Substitutions in an antibody Fv against a Vibrio DUF3283 family protein

Target sequence: MSINLSTLPAKDKNKIELDKQASFLVWKLREAKASPEEITRSADKIQDPDERSMFLESIAKYKRIMGLG

Starting Fv, with VH and VL each numbered sequentially: VH: QVQLVQSGAEVKKPGSSVKVSCKASGYNPDIPVINWVRQAPGQGLEWMGRIFTLLGYIDYNGKFKGRVTITADKSTSTAYMELSSLRSEDTAVYYCAREKYSLNALAYWGQGTLVTVSS VL: DIVMTQTPLSLPVTPGEPASISCRSSKSLLKSNGIHALYWYLQKPGQSPQLLIYQASNRASGVPDRFSGSGSGTDFTLKISRVEAEDVGVYYCAQSLDIPFTFGGGTKVEIK

Folding the sequences together gives this model.
Amino acid sequence: MSINLSTLPAKDKNKIELDKQASFLVWKLREAKASPEEITRSADKIQDPDERSMFLESIAKYKRIMGLG
Amino acid sequence: QVQLVQSGAEVKKPGSSVKVSCKASGYNPDIPVINWVRQAPGQGLEWMGRIFTLLGYIDYNGKFKGRVTITADKSTSTAYMELSSLRSEDTAVYYCAREKYSLNALAYWGQGTLVTVSS
Amino acid sequence: DIVMTQTPLSLPVTPGEPASISCRSSKSLLKSNGIHALYWYLQKPGQSPQLLIYQASNRASGVPDRFSGSGSGTDFTLKISRVEAEDVGVYYCAQSLDIPFTFGGGTKVEIK
């Protein structure tokens, strides 16, 4: 699970970090430790539109993997 | 492979609303992110907003301040844009375009829908 | 809003000759991850726009290698090494750094 982020290009580091954030949030949703509104609040905090897109794509991916829809 | 097919042209009066549809068809009809862009006659392109269809998250152009509503129906692979309180300045061709996450670019475009607002 | 300024507004060309289009943004389009949020589209007469170049310099699938994008920061260029008749239309640059996304005013390329 651990990747040395210091050796990856900057675009790959951001994608990995956003994917990890998305995975953790979806895990919290499945465990009833967060509400669906947290997805919107988290996305609103991501100012870069490309990074927001990456985050939302990852959320959708992990919701499917974890059986949330 | 992917085709975006939009609803037909409309003629509207000022003060009314229009709802334009954008349906994906072809091999992979998924519409994960749909953008709406308009083009007034003889003018350039103006971005109106985008919807992340699986989650219903929307980024709007604030210029349209409460007049635009963007929705999607995943079961029919169709996105919608509704513009209310129409003015003559809203006369334009309205395009939908499919965005690719990794490209963050408008890779596939619909054929456009002409909306004419006249009294 | 980020203002995108294109020059020239009109570009008459002779087939087989090079063409160059400039796009300037009111704000640097360089993201913290090293990518420029700059895109080029072509709208041929009577058609919808089509993507040519993404992230300043990458050709979209199916775009001939006579098209190339370059530039950084606030200054970007689209070059066509040898213009063909099918290249006529209006070229737009666009940015995706900030909401709302914005387009340049367009450059009409035509055969003289």

No binding was measured; all structures and outcomes here are computed predictions.

1. Would changing VH aspartate 59 to asparagine help or hurt the interaction? Prediction: it hurts. In the parent (the best design so far, here the starting Fv), this CDR-H2 aspartate forms a salt bridge with target Arg52. The mutant cannot be placed confidently on the target. Asparagine is similar in size but neutral, so the charge probably matters.

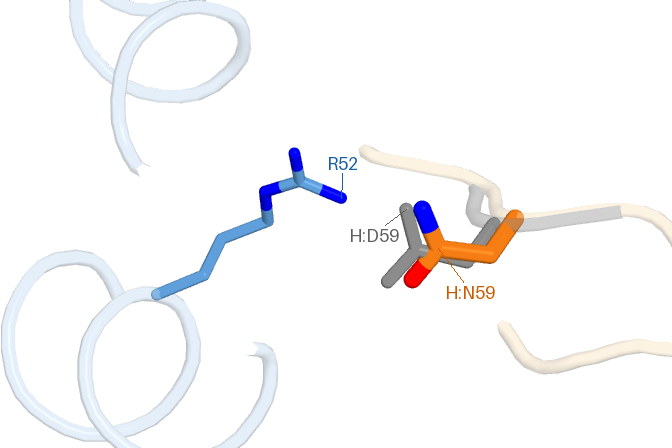
VH aspartate 59 to asparagine near target Arg52, overlaid on the parent's pose, with the old side chain gray, the new one orange and target residues blue. Only one of the repeated predictions is pictured each time, with dashes for its possible hydrogen bonds; some don't hold up in repeat predictions, and the text doesn't count them.

2. Is a mutant with VL aspartate 98 to asparagine and VL phenylalanine 101 to leucine better, worse or the same as the parent? Prediction: worse. In the parent's CDR-L3, Phe101 rests against target Pro49, while Asp98 only grazes it. No reliable pose emerges for the mutant. Aromatic rings pair well with proline, so losing the ring may be costly, but the substitutions are not separated.

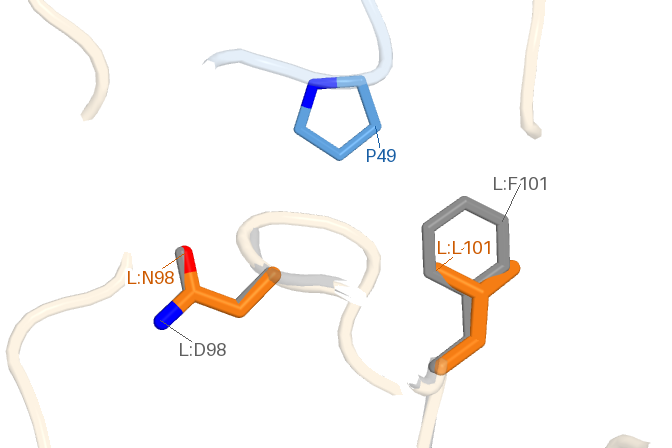
VL aspartate 98 to asparagine and phenylalanine 101 to leucine near target Pro49, on the parent's pose.

3. What happens to binding if we change VH tyrosine 57 to leucine and VH tyrosine 101 to lysine? Prediction: it decreases. VH Tyr57, in CDR-H2, lies against target Thr40, Ala43, Asp44, Arg52 and Leu56, and hydrogen-bonds to Asp44. VH Tyr101, in CDR-H3, meets target Ser53 and Glu57. The mutant's placement is uncertain, and either lost ring could be responsible.

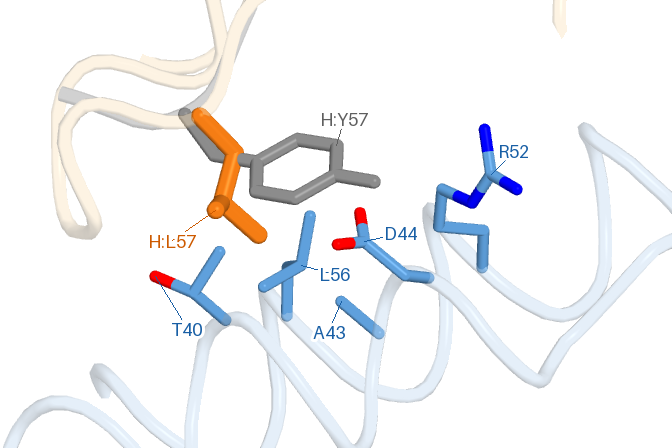
VH tyrosine 57 to leucine among target Thr40, Ala43, Asp44, Arg52 and Leu56, on the parent's pose.

4. Does combining VH tyrosine 57 to phenylalanine with VH tyrosine 101 to arginine make the binder less effective? Prediction: yes, less effective. Phenylalanine keeps the ring but lacks the hydroxyl that bonds to target Asp44. Arginine could in principle pair with target Glu57, yet the mutant has no dependable pose. The loss cannot be assigned to one position.

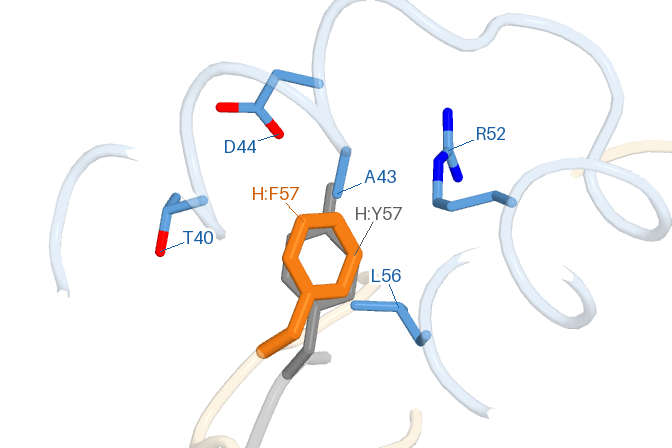
VH tyrosine 57 to phenylalanine among target Thr40, Ala43, Asp44, Arg52 and Leu56.

5. Would VL isoleucine 99 to threonine help or hurt? Prediction: it hurts. This CDR-L3 isoleucine sits against target Pro49, and with threonine the pose is in doubt. Both side chains are branched, but threonine is smaller and polar, which likely suits the proline's hydrocarbon ring less well.

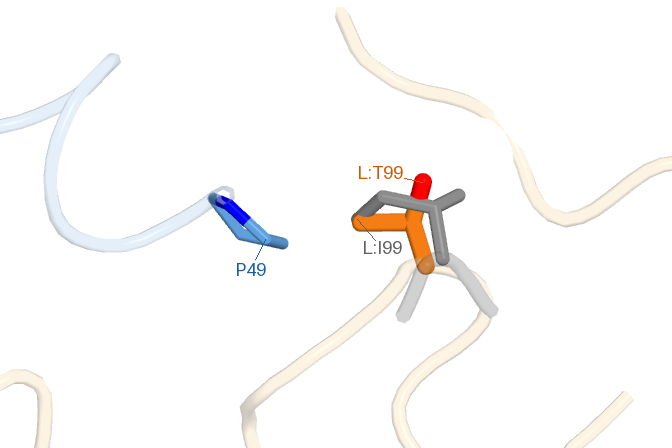
VL isoleucine 99 to threonine near target Pro49, on the parent's pose.

6. Is the VH aspartate 59 to glutamine mutant better, worse or the same? Prediction: worse. Glutamine reaches farther than aspartate but cannot form the salt bridge with target Arg52, and no convincing complex results. Together with the asparagine mutant, this points to a need for negative charge.

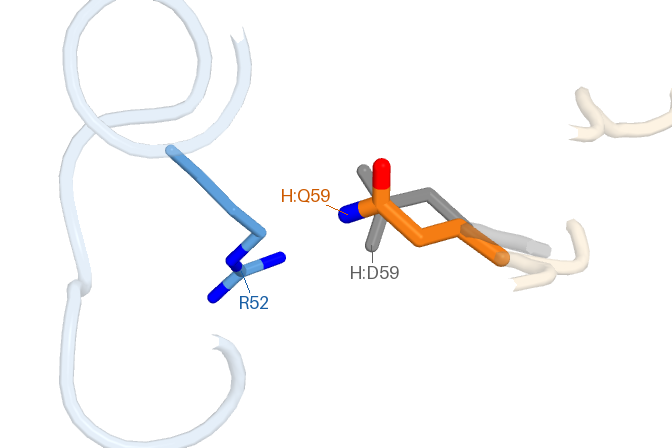
VH aspartate 59 to glutamine near target Arg52.

7. Suppose we change VH leucine 55 to methionine and VH aspartate 59 to tyrosine: what happens to binding? Prediction: it decreases. The parent's Leu55, in CDR-H2, contacts target Leu56 and Ile59; the mutant has no trustworthy pose. Methionine stays hydrophobic, but tyrosine removes the charge facing target Arg52. That could be explanation enough, so we learn little about methionine.

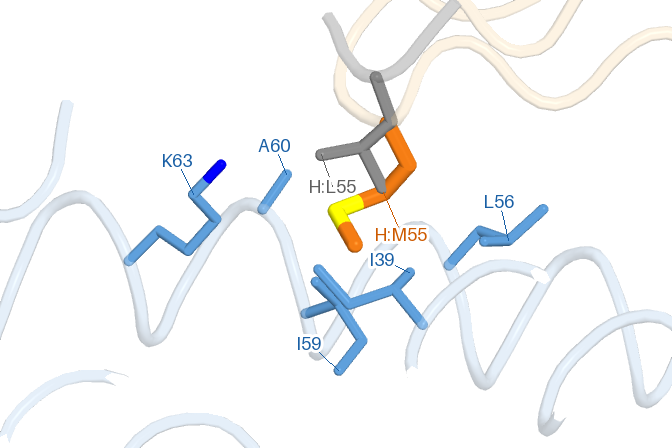
VH leucine 55 to methionine near target Leu56, Ile59 and Ala60, on the parent's pose.

8. Does VL phenylalanine 101 to tyrosine make the binder less effective? Prediction: yes, less effective. The ring that meets target Pro49 gains only a hydroxyl, yet the mutant cannot be positioned with confidence. The site may lack room or a partner for that group. Neither replacement tried here preserves phenylalanine's combination of a flat ring and no polar atoms.

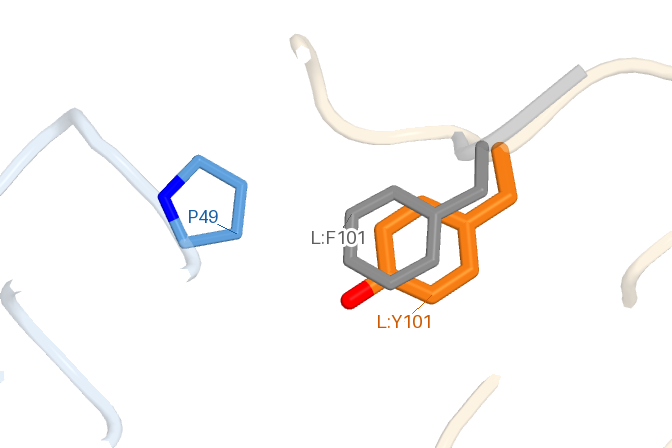
VL phenylalanine 101 to tyrosine beside target Pro49.

9. Would VH tyrosine 57 to tryptophan, with VH tyrosine 101 to asparagine, help or hurt? Prediction: the pair hurts. Tryptophan is bulkier and lacks the hydroxyl for target Asp44, while asparagine offers less surface to target Ser53 and Glu57. The pose is unresolved. Because these tyrosines have always changed together, their contributions remain entangled.

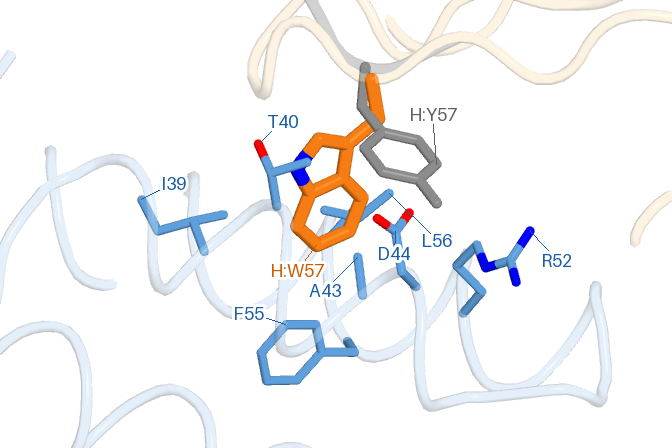
VH tyrosine 57 to tryptophan near target Thr40, Ala43, Asp44, Arg52 and Leu56, on the parent's pose.

10. Is the VH leucine 55 to isoleucine mutant better, worse or the same? Prediction: better. Leucine contacts target Leu56 and Ile59, whereas isoleucine contacts Ile59 and Ala60. Branching closer to the backbone may fit this hydrophobic stretch of helix more snugly. The mutant becomes the parent.

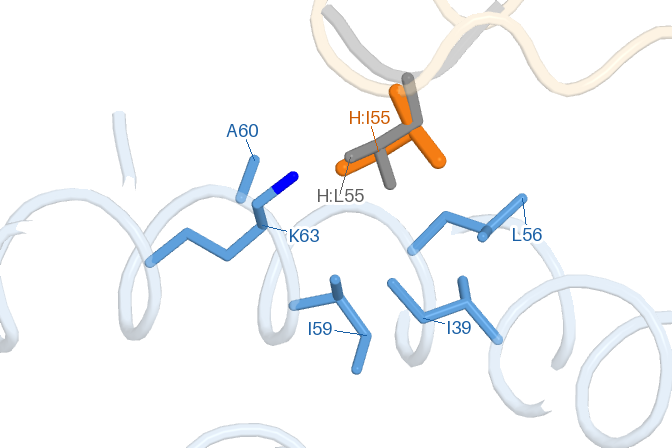
VH leucine 55 to isoleucine near target Leu56, Ile59 and Ala60.

11. What happens to binding if we change VL leucine 97 to tyrosine? Prediction: it increases. Old and new side chains at this CDR-L3 position make only marginal contact with target Pro49, so the contacts do not explain the gain. The substitution is carried forward.

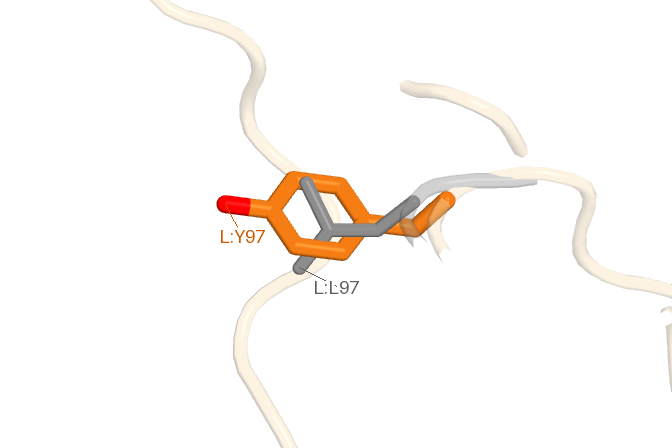
VL leucine 97 to tyrosine, with no target residue close enough to be drawn.

12. Does combining VH asparagine 104 to threonine with VL aspartate 98 to arginine make the binder less effective? Prediction: no, more effective. In CDR-H3, asparagine hydrogen-bonds to target Asp50. Threonine keeps such a bond, adds a backbone hydrogen bond to Asp50, and nestles against Pro49 and Asp50. VL Arg98 only skims target Gln47, Asp48 and Pro49, though a positive charge may suit this acidic loop. Elsewhere, VH Tyr57 gains a hydrogen bond to target Arg52, and VL Lys31 loses its packing against target Asp50. Neither substitution can take sole credit, and both join the parent.

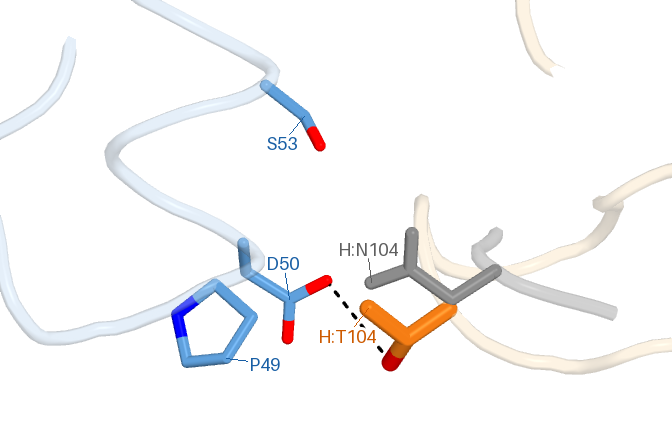
VH asparagine 104 to threonine near target Pro49, Asp50 and Ser53.

13. Would VH phenylalanine 52 to methionine, with VH serine 102 to arginine, help or hurt? Prediction: neither, really. Methionine keeps the CDR-H2 contacts with target Ser53 and Leu56. In CDR-H3, serine hardly reaches target Asp50, whereas arginine lies against target Met54 and forms a salt bridge with Glu57, but approaches the like-charged Lys15. VH Ile55 picks up target Leu56; meanwhile, VH Tyr57 loses its bond to target Arg52, and VH Thr104 loses its packing on target Pro49 and its backbone bond to Asp50. Gains and losses seem to cancel, and the parent stays.

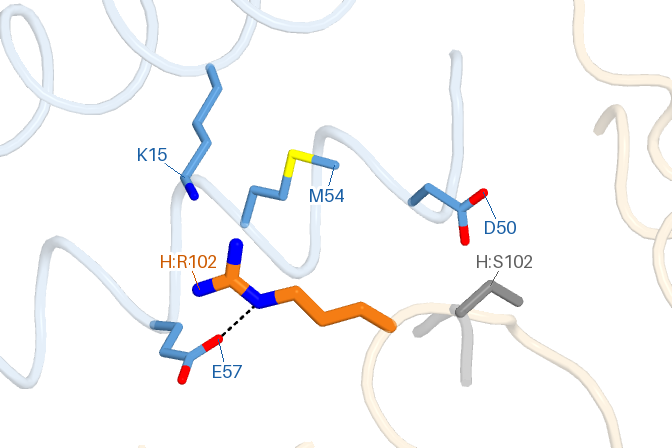
VH serine 102 to arginine among target Lys15, Asp50, Met54 and Glu57.

14. Is a mutant with VH tyrosine 57 to phenylalanine and VH threonine 104 to asparagine better, worse or the same? Prediction: far worse. Phenylalanine covers much the same surface but loses the hydrogen bonds to target Asp44 and Arg52. Asparagine retains one bond to target Asp50, giving up the backbone bond and the packing on Pro49 and Asp50. VL Lys31 regains its packing there, evidently without compensating. The lost hydrogen bonds are a plausible cause, though each position's share is unknown.

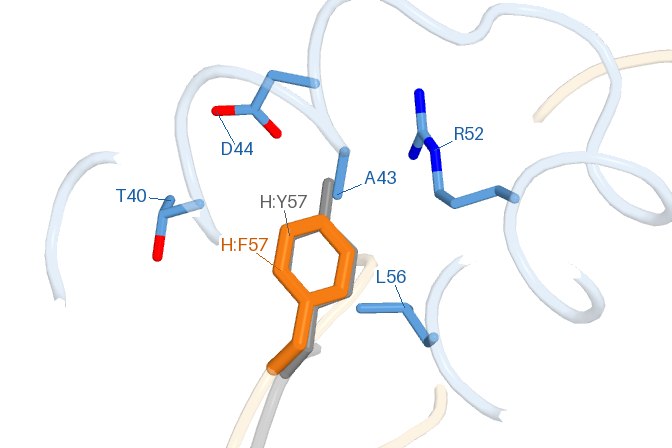
VH tyrosine 57 to phenylalanine among target Thr40, Ala43, Asp44, Arg52 and Leu56.

15. Suppose we change VH arginine 50 to histidine and VH threonine 104 to histidine: what happens to binding? Prediction: it decreases sharply. The CDR-H2 arginine hydrogen-bonds to target Ser53 and the backbone of Pro49, while the threonine engages target Pro49 and Asp50. The mutant yields no credible pose. Histidine may be too short to replace arginine, too bulky to replace threonine, or both.

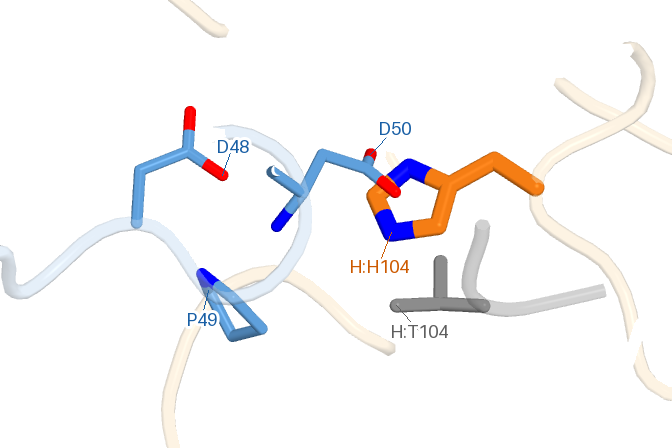
VH threonine 104 to histidine near target Asp48, Pro49 and Asp50, on the parent's pose.

The best design is mutant 12, which carries VH Ile55 and Thr104 with VL Tyr97 and Arg98. It is predicted to be far better than the starting Fv, with moderate confidence in its interface.

Final Fv: VH: QVQLVQSGAEVKKPGSSVKVSCKASGYNPDIPVINWVRQAPGQGLEWMGRIFTLIGYIDYNGKFKGRVTITADKSTSTAYMELSSLRSEDTAVYYCAREKYSLTALAYWGQGTLVTVSS VL: DIVMTQTPLSLPVTPGEPASISCRSSKSLLKSNGIHALYWYLQKPGQSPQLLIYQASNRASGVPDRFSGSGSGTDFTLKISRVEAEDVGVYYCAQSYRIPFTFGGGTKVEIK

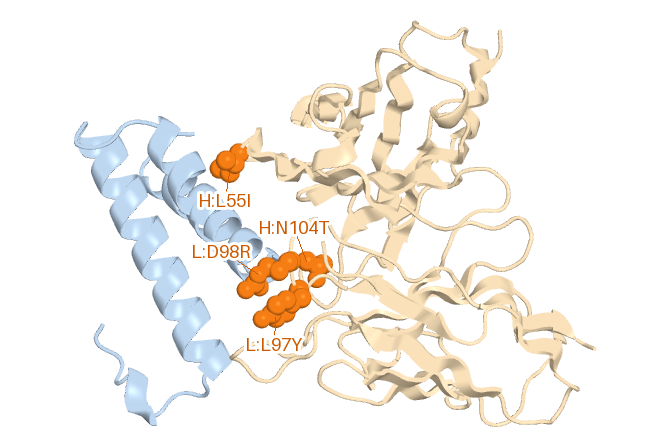
The whole final complex, with the target pale blue, the binder pale orange and side chains that differ from the start as orange spheres.

What does this target want from a binder? The predictions favor a negative charge at VH 59 facing target Arg52, and nonpolar cover for target Pro49 from VL Ile99 and Phe101. Along the target helix from Ser53 to Ala60, they favor hydrophobic side chains: VH Phe52, Leu54 and Leu103, with isoleucine preferred over leucine at VH 55. VL Tyr97 is also favored, for reasons the contacts leave open.

The modelled polar contacts come from VH Tyr57 to target Asp44 and Arg52, VH Arg50 to target Pro49 and Ser53, VH Thr104 to target Asp50, and VL Lys31, in CDR-L1, through salt bridges to target Asp48 and Asp50. These are worth preserving, although the three VH positions were only changed in pairs with others and the lysine was never varied.

The predictions argue against neutralizing VH Asp59, adding hydroxyls at VL 99 or 101, or replacing VH Tyr57 and Tyr101 together. They also suggest that a new salt bridge may bring no net gain when it sits near a like charge and existing contacts are lost.